Mutating a minibinder against human BTBD19

The target was human BTB/POZ domain-containing protein 19 (BTBD19).

Target sequence: MEPLGLVVHGKAEPFSAALRSLVNNPRYSDVCFVVGQERQEVFAHRCLLACRCNFFQRLLGTEPGPGVPSPVVLSTVPTEAFLAVLEFLYTNSVKLYRHSVLEVLTAAVEYGLEELRELCLQFVVKVLDVDLVCEALQVAVTFGLGQLQERCVAFIEAHSQEALRTRGFLELSAAALLPLLRSDKLCVDEAELVRAARSWARVGAAVLERPVAEVAAPVVKELRLALLAPAELSALEEQNRQEPLIPVEQIVEAWKCHALRRGDEARGAPCRRRRGTLPREHHRFLDLSFK

Starting binder sequence: SKIVFIRIWIWRHSPERIIRYAWEEAREYAEEGYEVWIFIYGGTEEELREIFEALKELLEKAGLKVRIEIKDGTIWIEARE

Here is the predicted structure of the unmutated complex.
Amino acid sequence: MEPLGLVVHGKAEPFSAALRSLVNNPRYSDVCFVVGQERQEVFAHRCLLACRCNFFQRLLGTEPGPGVPSPVVLSTVPTEAFLAVLEFLYTNSVKLYRHSVLEVLTAAVEYGLEELRELCLQFVVKVLDVDLVCEALQVAVTFGLGQLQERCVAFIEAHSQEALRTRGFLELSAAALLPLLRSDKLCVDEAELVRAARSWARVGAAVLERPVAEVAAPVVKELRLALLAPAELSALEEQNRQEPLIPVEQIVEAWKCHALRRGDEARGAPCRRRRGTLPREHHRFLDLSFK
Amino acid sequence: SKIVFIRIWIWRHSPERIIRYAWEEAREYAEEGYEVWIFIYGGTEEELREIFEALKELLEKAGLKVRIEIKDGTIWIEARE
């Protein structure tokens, strides 16, 4: 038996504005974060964080602090992204920007904020462009964001040459690069793709302090060397002697495809032209089954 | 109740560098009285296992109270004096 009553609502905007005024406000604050490499102090309110976010409930604990709150260091999140998270926790809304949304998304995943994560995903897809897509792909692969990964791969397939020349491409992990190299829809000539893979491996080699060949090993089998013209394959052999990238055995298999005219009997990715590319004259032996 | 949270991306560093960096940061902050939370992302199961076993040994050998686990492709470390 429920008493007769009516839920009534005040205006949402003044309520939200009042709470927004507390974001990074030392008034009534009982926790101070030291955020990012700039070590920016950010004041916050434990009750709002803990009731809205299980990560902060665990991080901050249940004990009331002594008079002056001890700082909590968040050494790797940018201040702007952290403030966006706070605004969302305080007001249930946040303004997202292209330049920071991937860091806000990363923070949302780390802090277990599923709704903010979904809102960031929608925004990333909306603002996706050539200069953002590889970084977005990396975030998607790192956190298992399948929907975002599919959208990034499709975008790169449609803008292949431009995307492969970005800094974001050079900074991909092997795990993020693999879906691209496996794609039959990639609109890039295979000789250009080999050059892009070498550039990628050089950057990884410098960062990881590993030989280029070791960095490239997880991905090189996805390069379809039989698609290279004989002159291109010969040039690759010379480059490989100077700076090893691809196992000799893989190059030998490509020469076998040319020499034995195995295109119509060879199956699998190494012989199949990527659908977005124009056929080249040396591909004729790969397509002999249609004669 | 000082806390530091550190994010590390595996694909940005060699396993040896990740292990050294995480250990040095955890030790230094713990000596200053911090509870240290480290999340290490990415990498293969083999890389994660290598990093996990090395850090567990190093952090416990340094006399820190450590909780360390692998969950959903991520190493989670909580360490304190």

Nothing here was measured at the bench; every structure and outcome is a computed prediction.

R7K was predicted to be highly unfavorable for binding. In the binder's first strand, Arg7 had formed salt bridges with the target's Glu103 and Glu110, while lying against Thr76 and hydrogen bonding to it. With lysine, the binder could not be placed reliably. Lysine keeps the charge, so the longer reach and forked guanidinium group of arginine probably mattered.

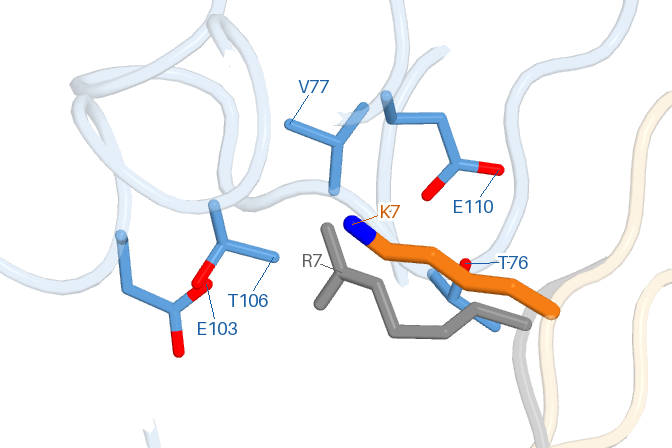
R7K beside target Thr76, Glu103 and Glu110, with the old side chain gray, the new one orange and target residues blue. Throughout, dashed lines are the polar contacts of just the one model drawn; some don't hold up in repeat predictions, and the text doesn't count them.

For predicted binding, V4M with E16Q was roughly neutral. Methionine in the first strand rested on target Val73 just as valine had, while glutamine in the first helix gave up a salt bridge to target Arg210. That bridge therefore seemed dispensable. Neither mutation was kept.

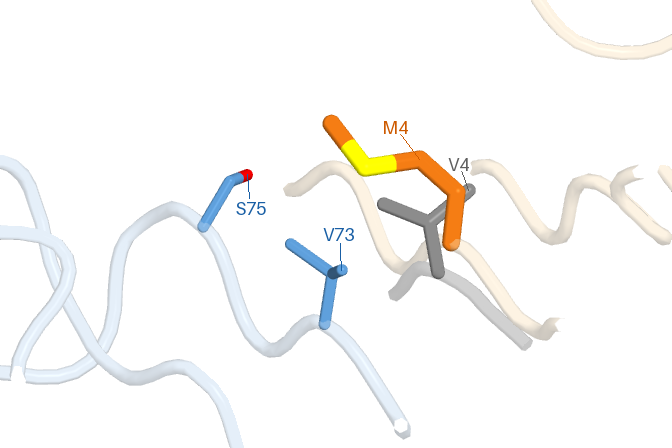
V4M beside target Val73 and Ser75.

Computationally, the binder carrying I10A and H13F bound far more favorably than the starting design, and it became the best design so far. Both positions lie in a binder loop. Ala10 grazed target Leu208, where isoleucine had made no lasting contact, and Phe13 brushed target Val207 and Leu208, where histidine had reached only Leu208. Such faint contacts did not explain so large a gain, and neither mutation was tested alone.

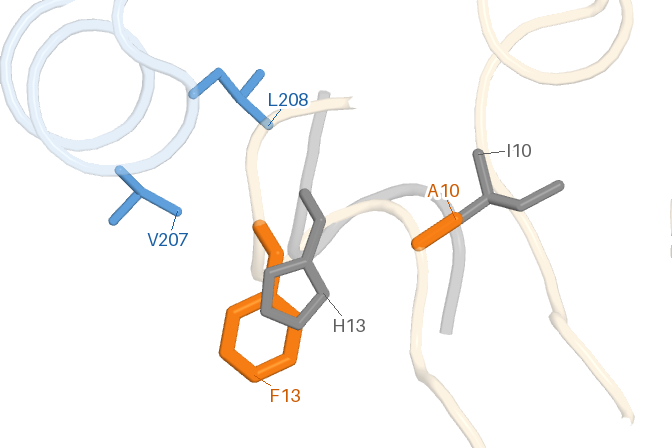
I10A and H13F near target Val207 and Leu208.

The variant combining F13H, F39W and E50R showed slightly stronger modelled binding than the best design so far, and replaced it. In the second strand, Trp39 reached target Phe55 and Glu110, which the smaller phenylalanine had not steadily touched. In the second helix, Arg50 turned a salt bridge with target Arg210 into a meeting of like charges, a cost the new packing may have outweighed. Restored His13 kept the light loop contacts, hinting that the earlier gain had not required Phe13.

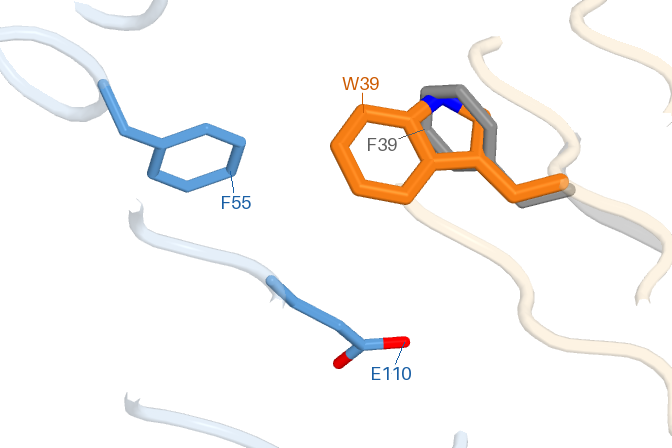
F39W beside target Phe55 and Glu110.

As a result of W39F, Y41F and T44D, much predicted affinity was lost, and the variant was discarded. Tyr41, in the binder's second strand, had hydrogen bonded to target Glu110 and pressed against Glu110, Thr142 and Phe143. Phenylalanine, lacking the hydroxyl, lost that bond and the Thr142 contact. Binder position 39 lost target Phe55, while loop position 44 stayed out of contact. The missing hydrogen bond was a plausible cause, though its effect was not isolated.

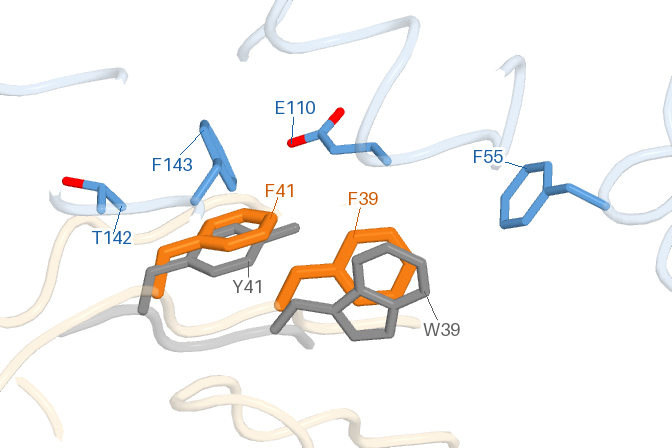
Y41F and W39F among target Phe55, Glu110, Thr142 and Phe143.

R12F, E25D and W39F together greatly weakened predicted binding and were dropped. Beforehand, the binder's loop residue Arg12 had only skimmed target Val207, Glu25 in the first helix had no steady partner, and Trp39 had lain against target Phe55 and Glu110. Afterward, no dependable arrangement of the complex emerged, so the damage could not be traced to one mutation.

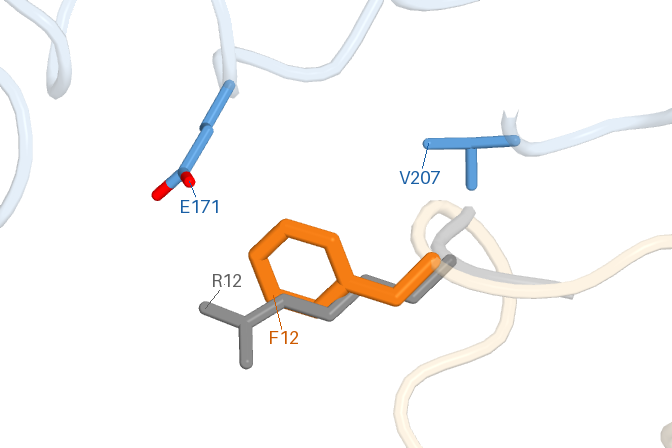
R12F near target Glu171 and Val207.

The combination of I3W, F5M and W39F was computed to be about neutral for binding and was not retained. In the first strand, Trp3 still touched target Leu59 and added a hydrogen bond to its backbone. Met5 kept target Leu74 but exchanged Glu110 for Phe55, while binder Phe39 fell out of contact. Backbone hydrogen bonds to target Pro71, Val73 and Ser75 survived. Because such strand pairing uses main-chain atoms, it may explain the tolerance of different hydrophobic side chains.

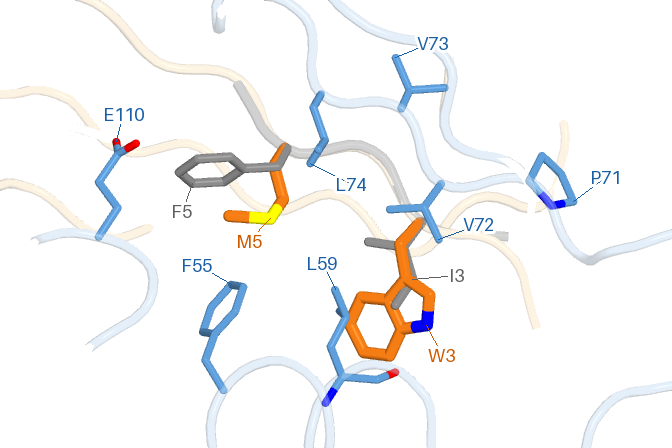
I3W and F5M beside target Phe55, Leu59, Val73 and Leu74.

For modelled binding, the set A10V, E35L and W39F was detrimental, so it was set aside. Val10 grazed target Leu208 as alanine had, and position 35 in the second strand remained without a partner. Phe39 lost tryptophan's contacts with target Phe55 and Glu110, and binder Tyr41 slipped off target Thr142. Reduced packing may have contributed, but W39F had also appeared in a neutral variant, and the branched valine in the loop could have played a part.

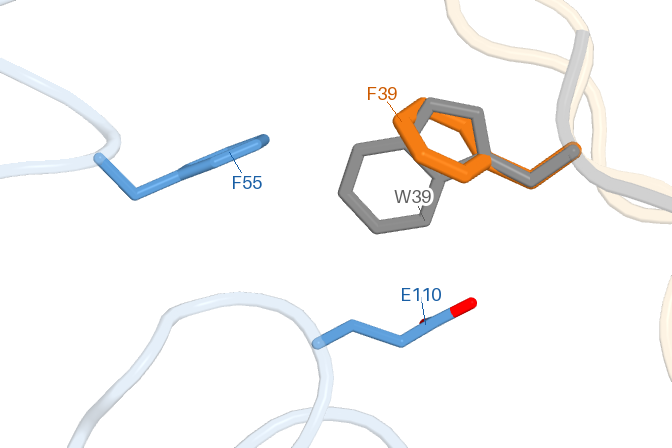
W39F beside target Phe55 and Glu110.

In the calculations, the binder carrying Y21W and E45P bound comparably to the best design so far, which stayed in place. These positions, in the first and second helices respectively, made no persistent target contact before or after mutation.

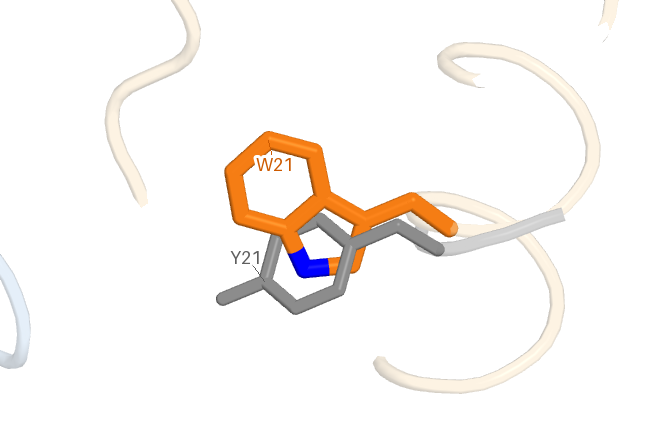
Y21W, with no target residue close enough to draw.

The variant with W39R, T44S, E47M and R67E had slightly stronger predicted binding and became the best design so far. Binder Arg39 traded tryptophan's packing for a hydrogen bond to the backbone of target Glu110, suggesting that a long polar side chain could serve here in place of a large ring. Positions 44, 47 and 67, in a loop, the second helix and the third strand, stayed clear of the target. Binder Arg17 also gained packing against target Glu209. No single mutation could be credited.

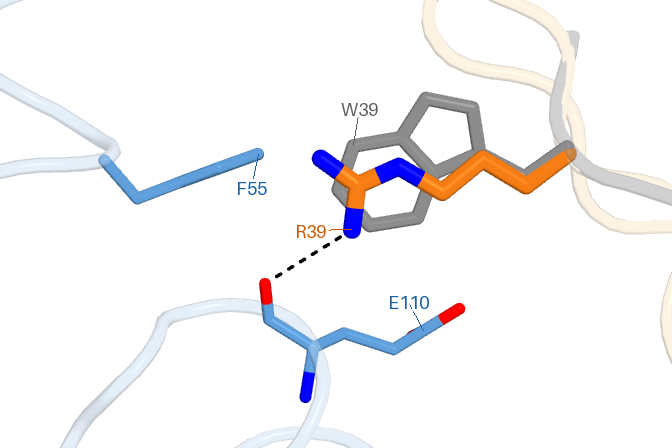
W39R beside target Phe55 and Glu110.

With V36I, predicted affinity was essentially neither gained nor lost, and valine was retained. Neither side chain at this second-strand position engaged the target. New contacts elsewhere, including hydrogen bonds between binder Arg7 and target Thr76, brought no evident benefit.

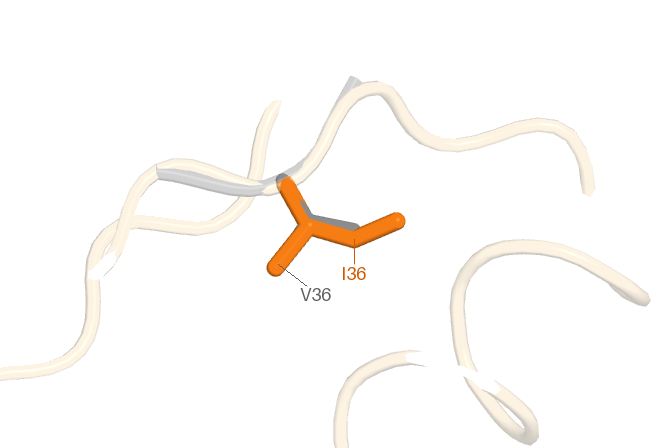
V36I, with no target residue near enough to show.

E25M with E45P left computed binding about unchanged and was not carried forward. Both helical positions remained without target partners. The binder's Tyr29 and Tyr34 lost contacts with the target's Arg39 and Val73 respectively, apparently at little cost.

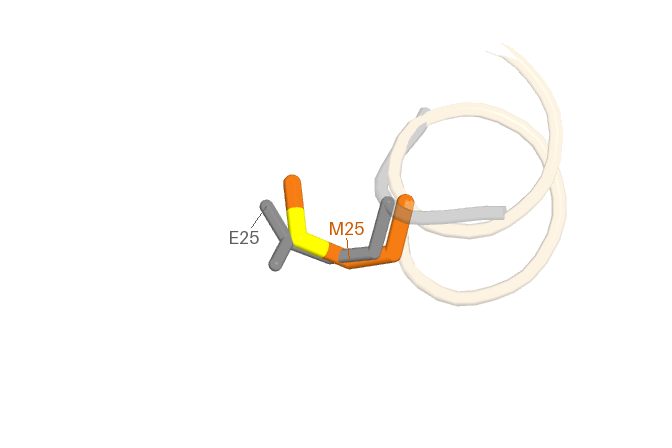
E25M, with no target residue within drawing distance.

R7Y was predicted to be very unfavorable for binding and was rejected. Uncharged tyrosine could not replace the salt bridges to target Glu103 and Glu110. The binder settled in a different position, with Tyr7 against target Leu59, Val72 and Leu74 and its backbone paired with Val73. Together with R7K, this suggested that arginine helped hold the first strand in register.

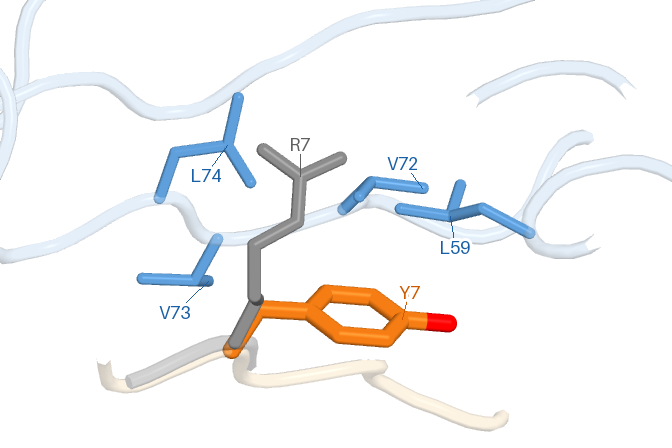
R7Y, with the old binder laid onto the new pose, near target Leu59, Val72, Val73 and Leu74.

For predicted binding, Y21W alone was approximately neutral and was not adopted. Neither aromatic ring at this first-helix position made lasting contact with the target, in agreement with the earlier variant containing it.

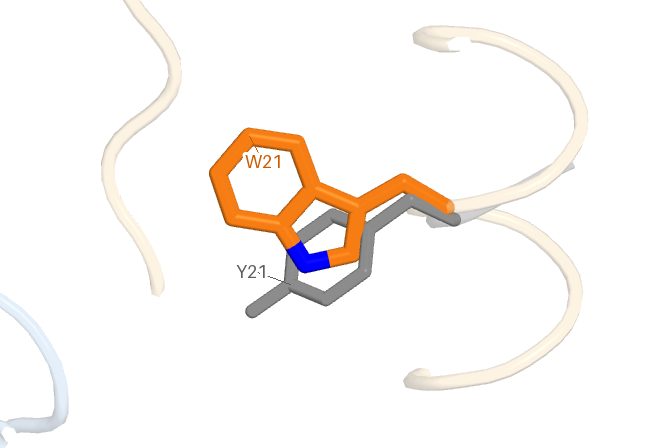
Y21W, with no target residue nearby to display.

The best design overall was the variant that introduced W39R, T44S, E47M and R67E. Relative to the start it carried I10A, F39R, T44S, E47M, E50R and R67E, and it was predicted to bind far better, with a confidently modelled interface.

Final binder sequence: SKIVFIRIWAWRHSPERIIRYAWEEAREYAEEGYEVWIRIYGGSEEMLRRIFEALKELLEKAGLKVEIEIKDGTIWIEARE

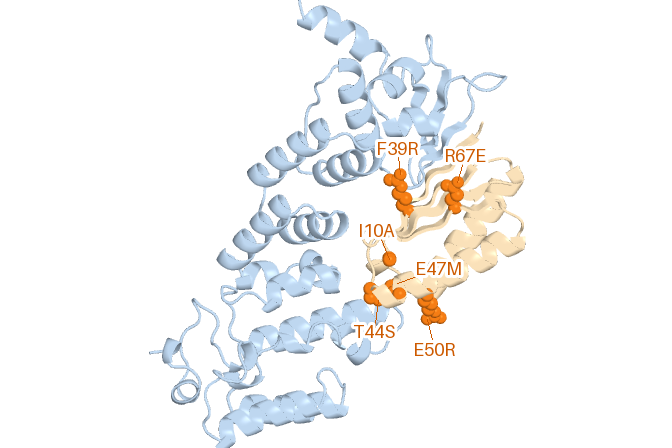
The final complex, with the target pale blue, the binder pale orange and side chains that differ from the start as orange spheres.

Against BTBD19, the predictions favored a first strand paired with the backbone of target Val73 and Ser75, bearing hydrophobic side chains at positions 3 and 5 and, above all, arginine at 7 to bridge target Glu103 and Glu110. They also favored designs with alanine at 10, arginine or tryptophan at 39, and tyrosine at 41 to hydrogen bond with target Glu110, although these preferences came from combined mutations.

The rest of the modelled interface included untested binder residues: Trp9 and Trp11 around target Thr142, Trp37 on target Phe55, Arg58 and Leu59, and Arg17 and Glu78 in salt bridges with target Glu209 and Arg58 respectively. The predictions argued against lysine or tyrosine at binder position 7, suggested caution over phenylalanine at 12, 39 or 41, and offered little reward for changing positions 21, 36 and 45, away from the target.